The starting design was a nanobody (VHH) of 125 residues, modelled against a RelE/ParE-family toxin from Prevotellaceae, the toxin half of a type II toxin-antitoxin system.

Target sequence: MKNWNAEYEKIRHRLEMMPTGYPFVPELQKWQKYRGAIIMKNFKIIYFYDEDSNLVRIVDLWDMRQDPRKLNMRARRIERKEYH

Starting nanobody: QVQLQESGGGLVQAGGSLRLSCAASGRIVDIYYIGWFRQAPGKEREFVATINWRGGSTYYTDSVKGRFTISRDNAKNTVYLQMNSLKPDDTAVYYCAASVFRSGPYYREEYYVYWGQGTQVTVSS

Backbone model:
Amino acid sequence: MKNWNAEYEKIRHRLEMMPTGYPFVPELQKWQKYRGAIIMKNFKIIYFYDEDSNLVRIVDLWDMRQDPRKLNMRARRIERKEYH
Amino acid sequence: QVQLQESGGGLVQAGGSLRLSCAASGRIVDIYYIGWFRQAPGKEREFVATINWRGGSTYYTDSVKGRFTISRDNAKNTVYLQMNSLKPDDTAVYYCAASVFRSGPYYREEYYVYWGQGTQVTVSS
Repeated sequence: MKNWNAEYEKIRHRLEMMPTGYPFVPELQKWQKYRGAIIMKNFKIIYFYDEDSNLVRIVDLWDMRQDPRKLNMRARRIERKEYH
Repeated sequence: QVQLQESGGGLVQAGGSLRLSCAASGRIVDIYYIGWFRQAPGKEREFVATINWRGGSTYYTDSVKGRFTISRDNAKNTVYLQMNSLKPDDTAVYYCAASVFRSGPYYREEYYVYWGQGTQVTVSS
């Protein structure tokens, strides 16, 4: 996989500088927290900014060519684990 | 950044065994999976095995099930791939790779952000 490390590090650095700099993910709008950064053309890094801890939490790498209902189901599983 | 360093590759006769090591350093708190891929000459790189760094669940490609075992030593930040009953078809450069993503298809190489330099495994007949 060519340049994944370099592309990921660019996004990670931008997130450190500006945690809310990427748009919300429309398919996950019901949680009002998930944002996405496009990487390598067809993929989106799914994350959220936890304002209380001032931390960016990287959640998923989403292939934008797949059914968006699959992304919603994966986010639902993550929400259940975080609400213990 | 995470740095991954493979070791343990070499030449072995068919039926033999090797143990590969992958030592991780840097921002290892960001890692969810560490796994192994391999690439034979003229072929595309393929998934071999991965381990969930936090939960310990392991996953293998079908052609190595029963022969290869992936394990971890969290005190040393190291993942091992024990390869038994080696076959000439196992000949490849083996790469250690790490994923920072909590969810998703752990067998796809684009899911892994950090990669080691690779270690050569050669299985003679």

Residues are numbered straight along each chain, not by an antibody scheme. Every structure and every binding outcome on this page was computed, and nothing was measured, so whether any of these designs really binds is unknown.

In the model, the nanobody sat on the toxin mostly through CDR3, its long third loop. Phe101 was buried against the target's Ile45, Ile58, Asp60 and Leu61. Beside it, Arg102 and Ser103 paired backbone to backbone with the target's Val59, and Arg102 also formed a salt bridge with the target's Glu82. Further along, Arg108 formed a salt bridge with the target's Asp63, and Glu110 lay on the target's Phe43 but close to the like-charged Asp63. Val100, Val113 and Tyr114 covered the helix around the target's Asn5 and Tyr8. CDR1 and CDR2 contributed little, and Gly55 in CDR2 had no steady contact at all.

The first round made one edit, Tyr111Phe in CDR3. The affinity of the Tyr111Phe variant, set against the starting design, was predicted to come out ahead, and it became the current lead. Tyr111 had rested on the target's Leu61, and Phe111 touched it only lightly. The clearer gains were next door, where binder Ser103 and Gly104 picked up hydrogen bonds to the target's Asp60, and Ser103 paired with the backbone of Leu61. Tyr114 lost its contact with the target's Tyr8. Losing a polar hydroxyl beside a greasy leucine may have helped, though the contacts don't prove it.

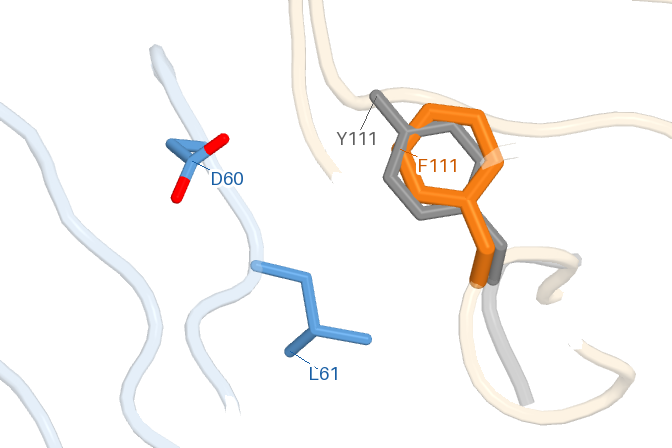
Close-up of Tyr111Phe, with the old side chain gray, the new one orange and the target's Asp60 and Leu61 blue. Only one of the repeated predictions is pictured each time, with dashes for its possible hydrogen bonds; only those that persist from model to model count as bonds in the text.

The next round tried Val113Leu, near the end of CDR3. If the binder is given Val113Leu, it will likely bind the target worse, so the current lead stayed. Val113 had touched the target's Trp4, Asn5 and Tyr8; Leu113 kept Trp4 and Tyr8 but let go of Asn5. Glu110 also lost its contact with the target's Met40. Both side chains are greasy, so the larger leucine probably just fitted less neatly here.

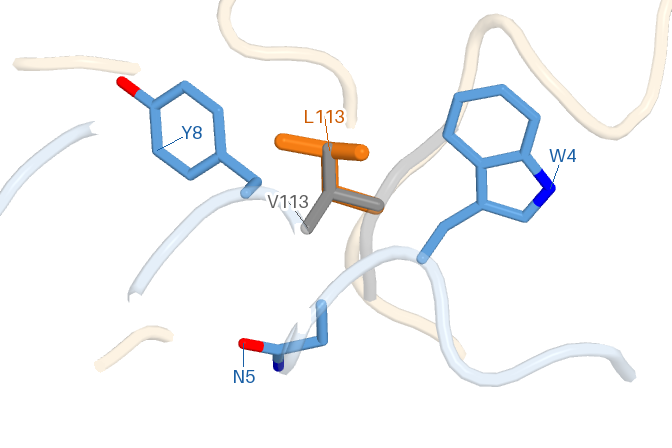
Close-up of Val113Leu, with the target's Trp4, Asn5 and Tyr8 drawn.

Val113Leu then came back in company, as Gly55Trp/Arg108Leu/Val113Leu. Once these three edits are in the sequence, affinity is predicted to be higher, and the variant became the current lead. Trp55 gave CDR2 a real contact, lying across the target's Ile78, Lys81 and Glu82. Leu108 gave up the salt bridge with the target's Asp63 and rested on Phe43 instead. Leu113 again touched Trp4 and Tyr8, and its backbone now hydrogen-bonded to Asn5. Since Val113Leu alone had looked worse, the gain probably owes something to its partners, and the broad new tryptophan surface is a plausible source. The round doesn't separate them.

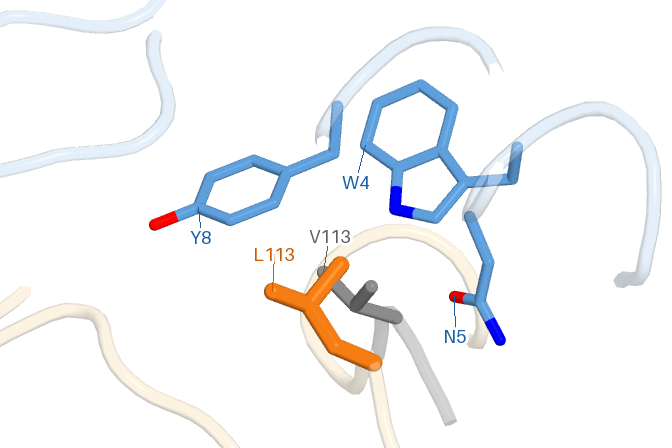
Close-up of Val113Leu in the triple variant, with the target's Trp4, Asn5 and Tyr8 drawn.

Trp55Phe/Phe101Trp/Gly104Ala followed. This combination was predicted to weaken binding to the target drastically, and it was dropped. Trp55 had covered Ile78, Lys81 and Glu82 of the target, Phe101 had filled the greasy patch at Ile45, Ile58 and Leu61, and Gly104 had passed close to Asp60, Leu61 and Arg74. The model could no longer place the variant reliably. A bulkier ring at 101 may have been too large for its site, but any of the three edits could be to blame.

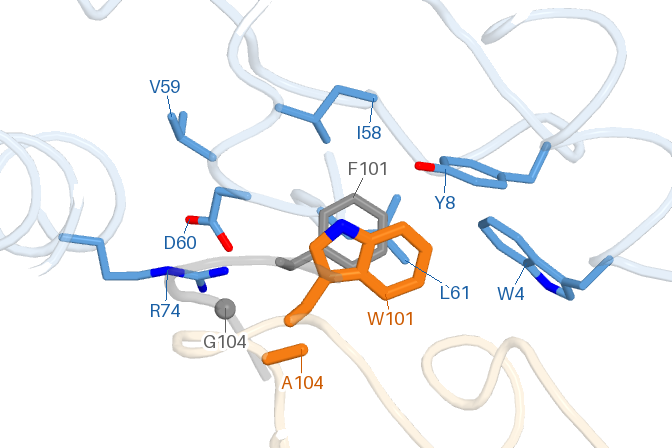
Close-up of Phe101Trp and Gly104Ala, with the target's Trp4, Tyr8, Ile58, Val59, Asp60, Leu61 and Arg74 drawn.

Val100Ile changed one residue at the start of the CDR3 contact. The predicted affinity of the Val100Ile variant, set against the current lead, came out about even, and the edit was not carried forward. Isoleucine rested on the target's Tyr8 just as valine had, while Leu113 lost its backbone hydrogen bond to Asn5. The two side chains are alike in character and close in size, which fits so small an effect.

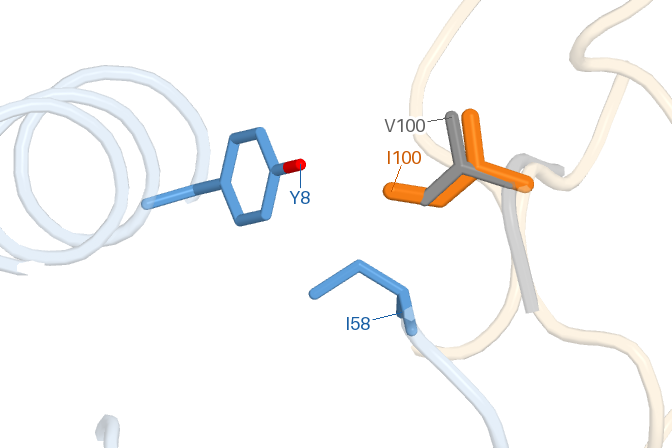
Close-up of Val100Ile, with the target's Tyr8 and Ile58 drawn.

Phe101Asn was tested alone. If the binder is given Phe101Asn, it will likely bind the target far worse, and the lead stayed put. Phe101 had been buried against Ile45, Ile58, Asp60 and Leu61 of the target; with asparagine there, no dependable complex was modelled. A small polar side chain is a poor substitute for a greasy ring on this patch, which is the likely reason.

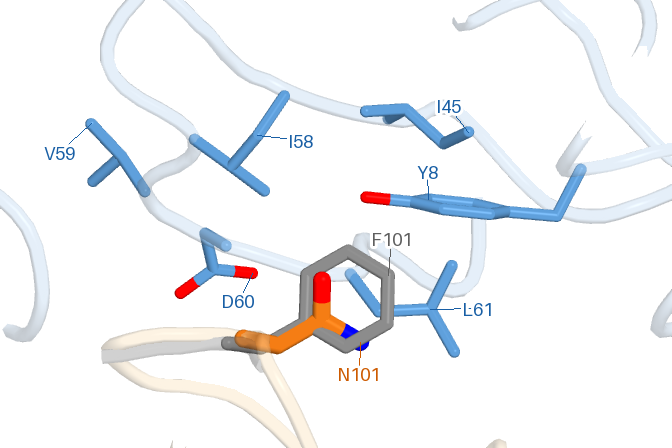
Close-up of Phe101Asn, the variant laid onto the earlier design's pose, with the target's Tyr8, Ile45, Ile58, Val59, Asp60 and Leu61 drawn.

Tyr32Leu/Val100Tyr/Arg102Ser spread its edits over CDR1 and CDR3. Once all three are in the sequence, affinity is predicted to be much lower, so they were set aside. Tyr32 had only grazed the target's Glu82, and Val100 had lain on Tyr8. Arg102 had done more: a salt bridge with Glu82, a side-chain hydrogen bond to the backbone of Ile58, and backbone pairing with Val59. Serine carries no charge to answer Glu82, a likely part of the loss, though the edits were not tested apart.

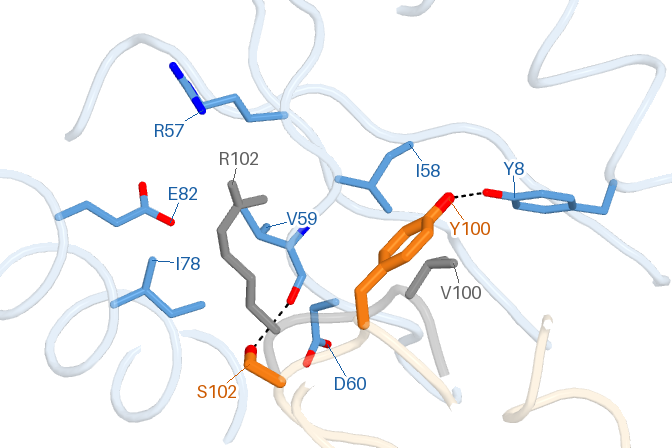
Close-up of Val100Tyr and Arg102Ser, with the target's Tyr8, Arg57, Ile58, Val59, Asp60, Ile78 and Glu82 drawn.

Phe101Lys/Phe111Val/Tyr112Asp/Leu113Asp altered four CDR3 positions. It was predicted to weaken binding to the target severely, and the lead was unchanged. Phe101 and Leu113 had both been buried on the toxin, Leu113 against Trp4 and Tyr8, while Phe111 and Tyr112 had made only light contact with Leu61 and Trp4. No trustworthy placement came out of the model. Charges put where greasy side chains had been buried probably account for much of it.

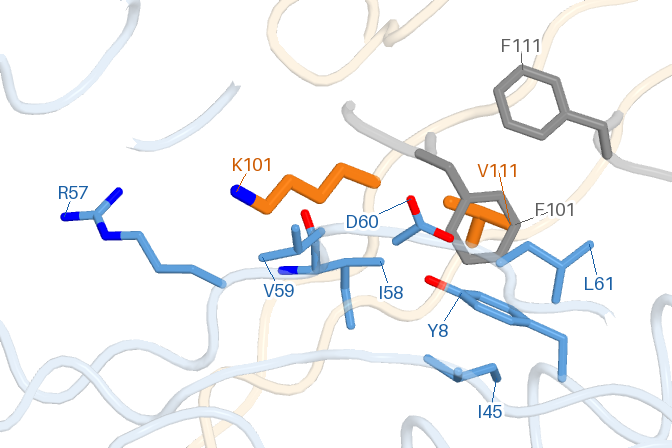
Close-up of Phe101Lys and Phe111Val, the variant laid onto the earlier design's pose, with the target's Tyr8, Ile45, Arg57, Ile58, Val59, Asp60 and Leu61 drawn.

Phe101Pro/Ser103Leu came next. The predicted affinity of this pair, set against the current lead, came out far behind, and neither edit was kept. The nanobody settled in a different pose. Pro101 held no steady contact, while Leu103 took up Ile45, Ile58 and Leu61 of the target, much of the patch Phe101 had covered. In exchange, the hydrogen bonds of Ser103 to Val59, Asp60 and Leu61 were gone. A greasy leucine at 103 seemingly could not make up for both losses.

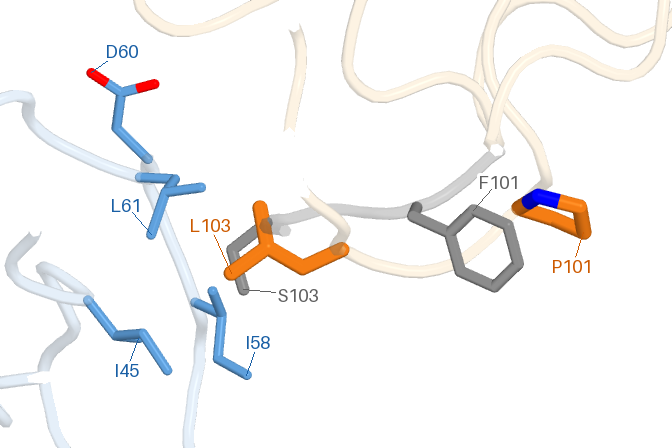
Close-up of Phe101Pro and Ser103Leu, the old binder laid onto the new pose, with the target's Ile45, Ile58, Asp60 and Leu61 drawn.

Phe101Pro returned in Phe101Pro/Gly104Leu/Phe111Ala/Tyr112Ala. If the binder is given these four edits, it will likely bind the target far worse, and the lead held. Both phenylalanines and the tyrosine had faced the toxin, Phe101 most deeply, and Gly104 had skirted Asp60, Leu61 and Arg74. The modelled complex was too uncertain to read. The loss of three aromatic rings together is a reasonable suspect.

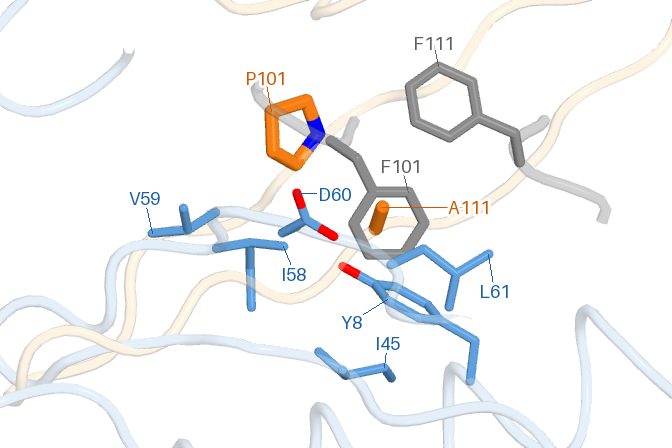
Close-up of Phe101Pro and Phe111Ala, the variant laid onto the earlier design's pose, with the target's Tyr8, Ile45, Ile58, Val59, Asp60 and Leu61 drawn.

Arg54Lys/Arg102Thr/Ser103Asn/Tyr107Trp touched CDR2 and CDR3. Once these edits are in the sequence, affinity is predicted to be much lower, and none went forward. Arg54 had barely reached Glu82. Arg102 had bridged to that same glutamate, Ser103 had bonded to Val59, Asp60 and Leu61, and Tyr107 had hydrogen-bonded to the target's Gln66. Uncharged threonine cannot replace the salt bridge, which may be part of the answer, but the model offered no firm pose to check.

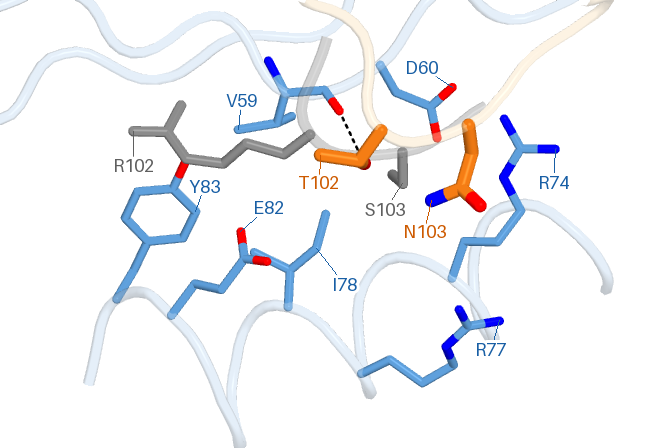
Close-up of Arg102Thr and Ser103Asn, with the target's Val59, Asp60, Arg74, Arg77, Ile78, Glu82 and Tyr83 drawn.

Trp55Asn/Phe111Ile/Leu113Val was predicted to weaken binding to the target greatly, and the lead remained. Trp55 had spread over Ile78, Lys81 and Glu82, Phe111 had brushed Leu61, and Leu113 had held Trp4, Tyr8 and Asn5. The edits at 111 and 113 kept greasy side chains, so the small polar asparagine in place of tryptophan is the likelier culprit, though nothing here isolates it.

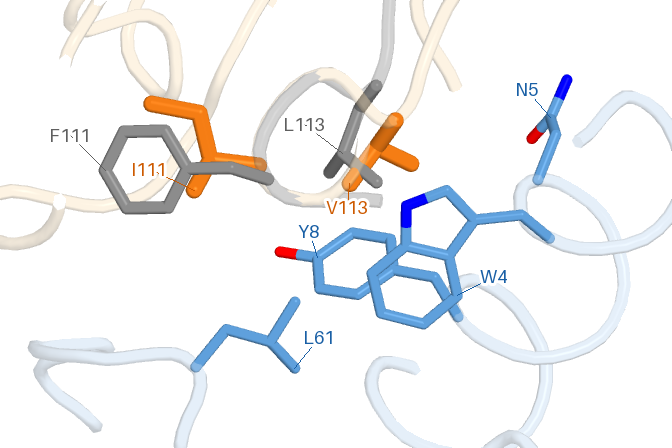
Close-up of Phe111Ile and Leu113Val, with the target's Trp4, Asn5, Tyr8 and Leu61 drawn.

Phe101Asp/Arg102Gly/Leu113Tyr was another CDR3 combination. Its predicted affinity, set against the current lead, came out far behind, and it went no further. Asp101 replaced the buried ring with a negative charge near the target's own Asp60, and Gly102 had no side chain to meet Glu82. Either could plausibly be enough, but with no reliable complex and Leu113Tyr alongside, the shares can't be divided.

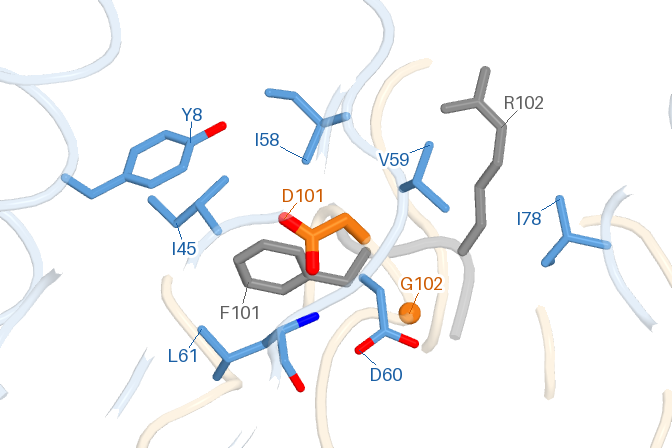
Close-up of Phe101Asp and Arg102Gly, the variant laid onto the earlier design's pose, with the target's Tyr8, Ile45, Ile58, Val59, Asp60, Leu61 and Ile78 drawn.

Phe101Tyr/Leu108Arg put the starting residue back at 108. If the binder is given this pair, it will likely bind the target better, and it became the current lead. Tyr101 covered the same Ile45, Ile58, Asp60 and Leu61 as phenylalanine had. Arg108 regained the salt bridge with the target's Asp63 and still rested on Phe43, despite the like-charged Arg65 nearby. Glu110 gained contact with Leu61, while Ser103 lost its backbone pairing there. The recovered charge pair is a likely contributor, but the two edits were not tried separately.

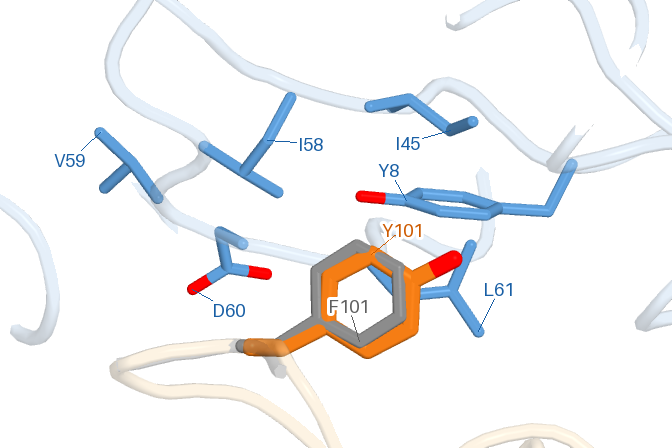
Close-up of Phe101Tyr, with the target's Tyr8, Ile45, Ile58, Val59, Asp60 and Leu61 drawn.

Tyr101Phe/Ser103Asp/Gly104Val/Leu113Ile was built on that lead. Once the four edits are in the sequence, affinity is predicted to be much lower, so they were discarded. Phe101 had served in the earlier lead, which makes it an unlikely cause. Ser103 had hydrogen-bonded to the target's Asp60, and an aspartate there would bring like charges together, one probable problem. The model gave no clear pose, and Gly104Val and Leu113Ile remain possible causes too.

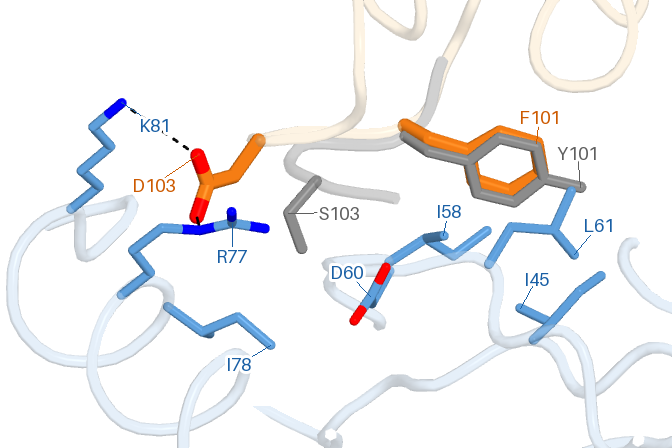
Close-up of Tyr101Phe and Ser103Asp, with the target's Ile45, Ile58, Asp60, Leu61, Arg77, Ile78 and Lys81 drawn.

Gly104Asn, by itself, was predicted to weaken binding to the target badly, and the lead stood. Gly104 had made only slight contact with Asp60, Leu61 and Arg74, so little was lost by way of contacts. The likelier trouble is what was added: a side chain where the loop had none, close to the target's surface.

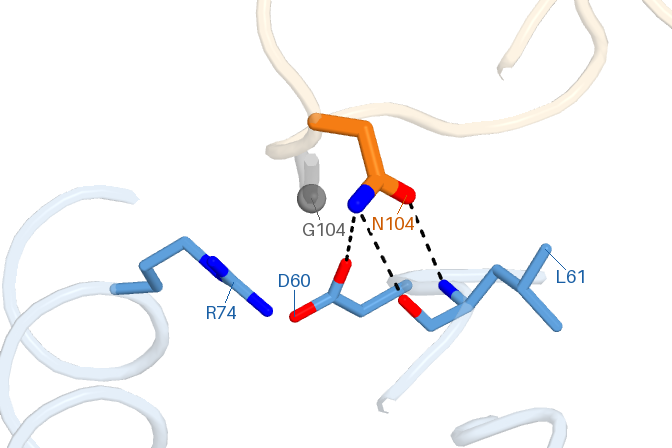
Close-up of Gly104Asn, with the target's Asp60, Leu61 and Arg74 drawn.

Ser103Lys was also a lone edit. Its predicted affinity, set against the current lead, came out far behind, and serine stayed. Ser103 had paired with the backbone of Val59, hydrogen-bonded to Asp60 and rested on Arg74 and Ile78 of the target. Lysine is much longer and positively charged, probably a poor neighbor for Arg74, and the modelled complex lost its definition.

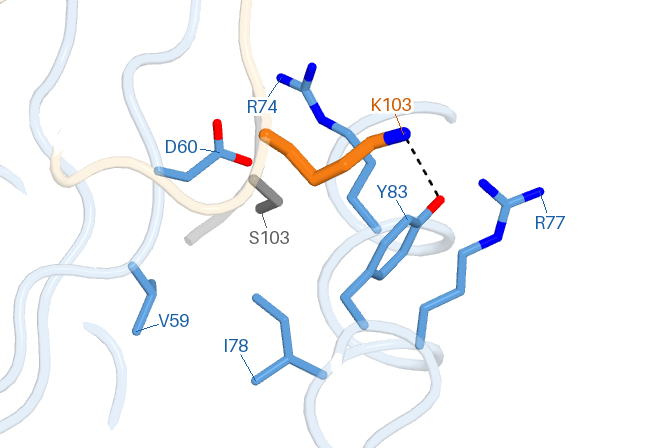
Close-up of Ser103Lys, with the target's Val59, Asp60, Arg74, Arg77, Ile78 and Tyr83 drawn.

Arg54Ser/Tyr101Phe/Arg102Lys/Glu110Val came next. If the binder is given these edits, it will likely bind the target better, and they became the current lead. Phe101 kept the old patch and also reached Trp4 and Tyr8. Lys102 held the salt bridge with Glu82 and the pairing with Val59, but not the side-chain bond to Ile58. Val110 lay on Trp4, Met40, Phe43 and Leu61, with a backbone hydrogen bond to Trp4. Ser54 only grazed Lys81. Trading a charge for a greasy side chain at 110 suits those neighbors and may have helped, but the credit is shared.

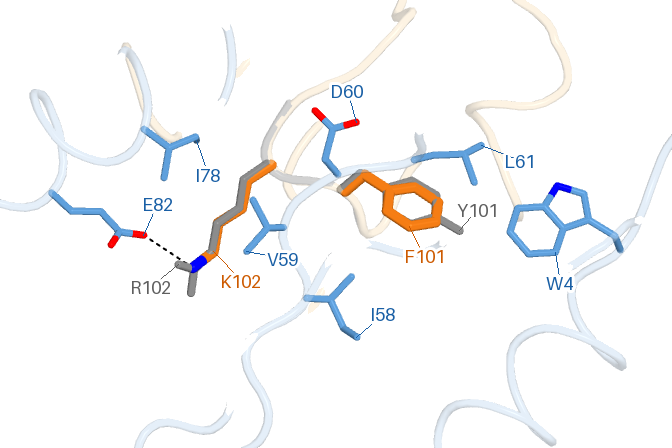
Close-up of Tyr101Phe and Arg102Lys, with the target's Trp4, Ile58, Val59, Asp60, Leu61, Ile78 and Glu82 drawn.

Trp55His/Ser103Ala/Gly104Lys/Pro105Leu changed CDR2 and the tip of CDR3. Once these are in the sequence, affinity is predicted to be much lower, and the lead was kept. Trp55 had covered Arg77, Ile78 and Lys81, Ser103 had bonded to Val59 and Asp60, and Pro105 had rested on Leu61. Alanine cannot make serine's side-chain hydrogen bonds, and lysine puts bulk and charge at the glycine. Either may have hurt, but no firm pose was left to show which.

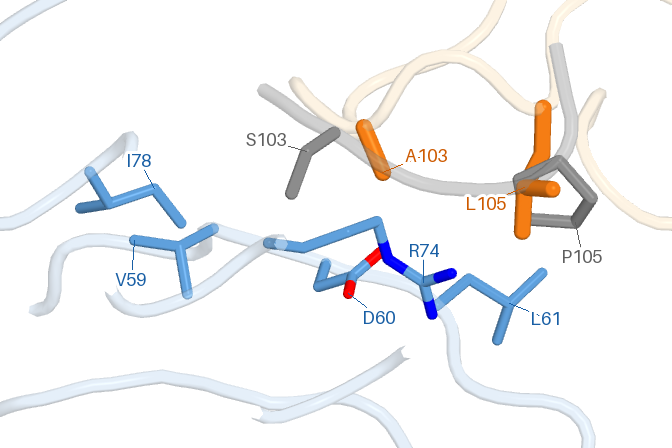
Close-up of Ser103Ala and Pro105Leu, with the target's Val59, Asp60, Leu61, Arg74 and Ile78 drawn.

The best design overall was therefore the Arg54Ser/Tyr101Phe/Arg102Lys/Glu110Val variant, predicted to bind far better than the starting nanobody. Against that start it carried Arg54Ser, Gly55Trp, Arg102Lys, Glu110Val, Tyr111Phe and Val113Leu.

Final nanobody: QVQLQESGGGLVQAGGSLRLSCAASGRIVDIYYIGWFRQAPGKEREFVATINWSWGSTYYTDSVKGRFTISRDNAKNTVYLQMNSLKPDDTAVYYCAASVFKSGPYYREVFYLYWGQGTQVTVSS

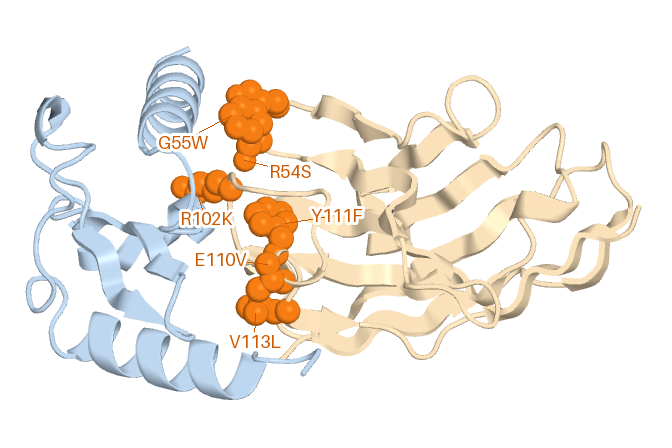
The whole final complex, target pale blue and binder pale orange, with the side chains that differ from the start as orange spheres.

Taken together, the predictions favor a binder that fills this toxin's greasy patch and answers the charges around it. Binder position 101 carries the center, against Ile45, Ile58 and Leu61 of the target. It wants an aromatic ring: phenylalanine and tyrosine both appeared in leads, asparagine alone was ruinous, and tryptophan failed only in company. Position 102 seems to want a positive charge for Glu82, since arginine and lysine both held that bridge, while serine, threonine and glycine appeared only in failed combinations. Position 103 is best left as serine and 104 as glycine; lysine at 103 and asparagine at 104 each failed alone, and no other replacement there was in a successful variant.

Around that core, tryptophan at 55 gives CDR2 a hold near Ile78 and Lys81, and every variant that replaced it failed, though always with other edits. Arginine at 108 can pair with Asp63, and a greasy residue at 110 suits Trp4, Met40, Phe43 and Leu61; both rest on combined edits. Phenylalanine at 111 was favored over tyrosine on its own. Position 100 tolerates valine or isoleucine. Position 113 wants something greasy near Trp4 and Tyr8, but the choice is unsettled: leucine sits in the best design, yet looked worse than valine when tested alone in an earlier one. What to avoid most is a polar or charged residue at 101, and added bulk at 103 or 104.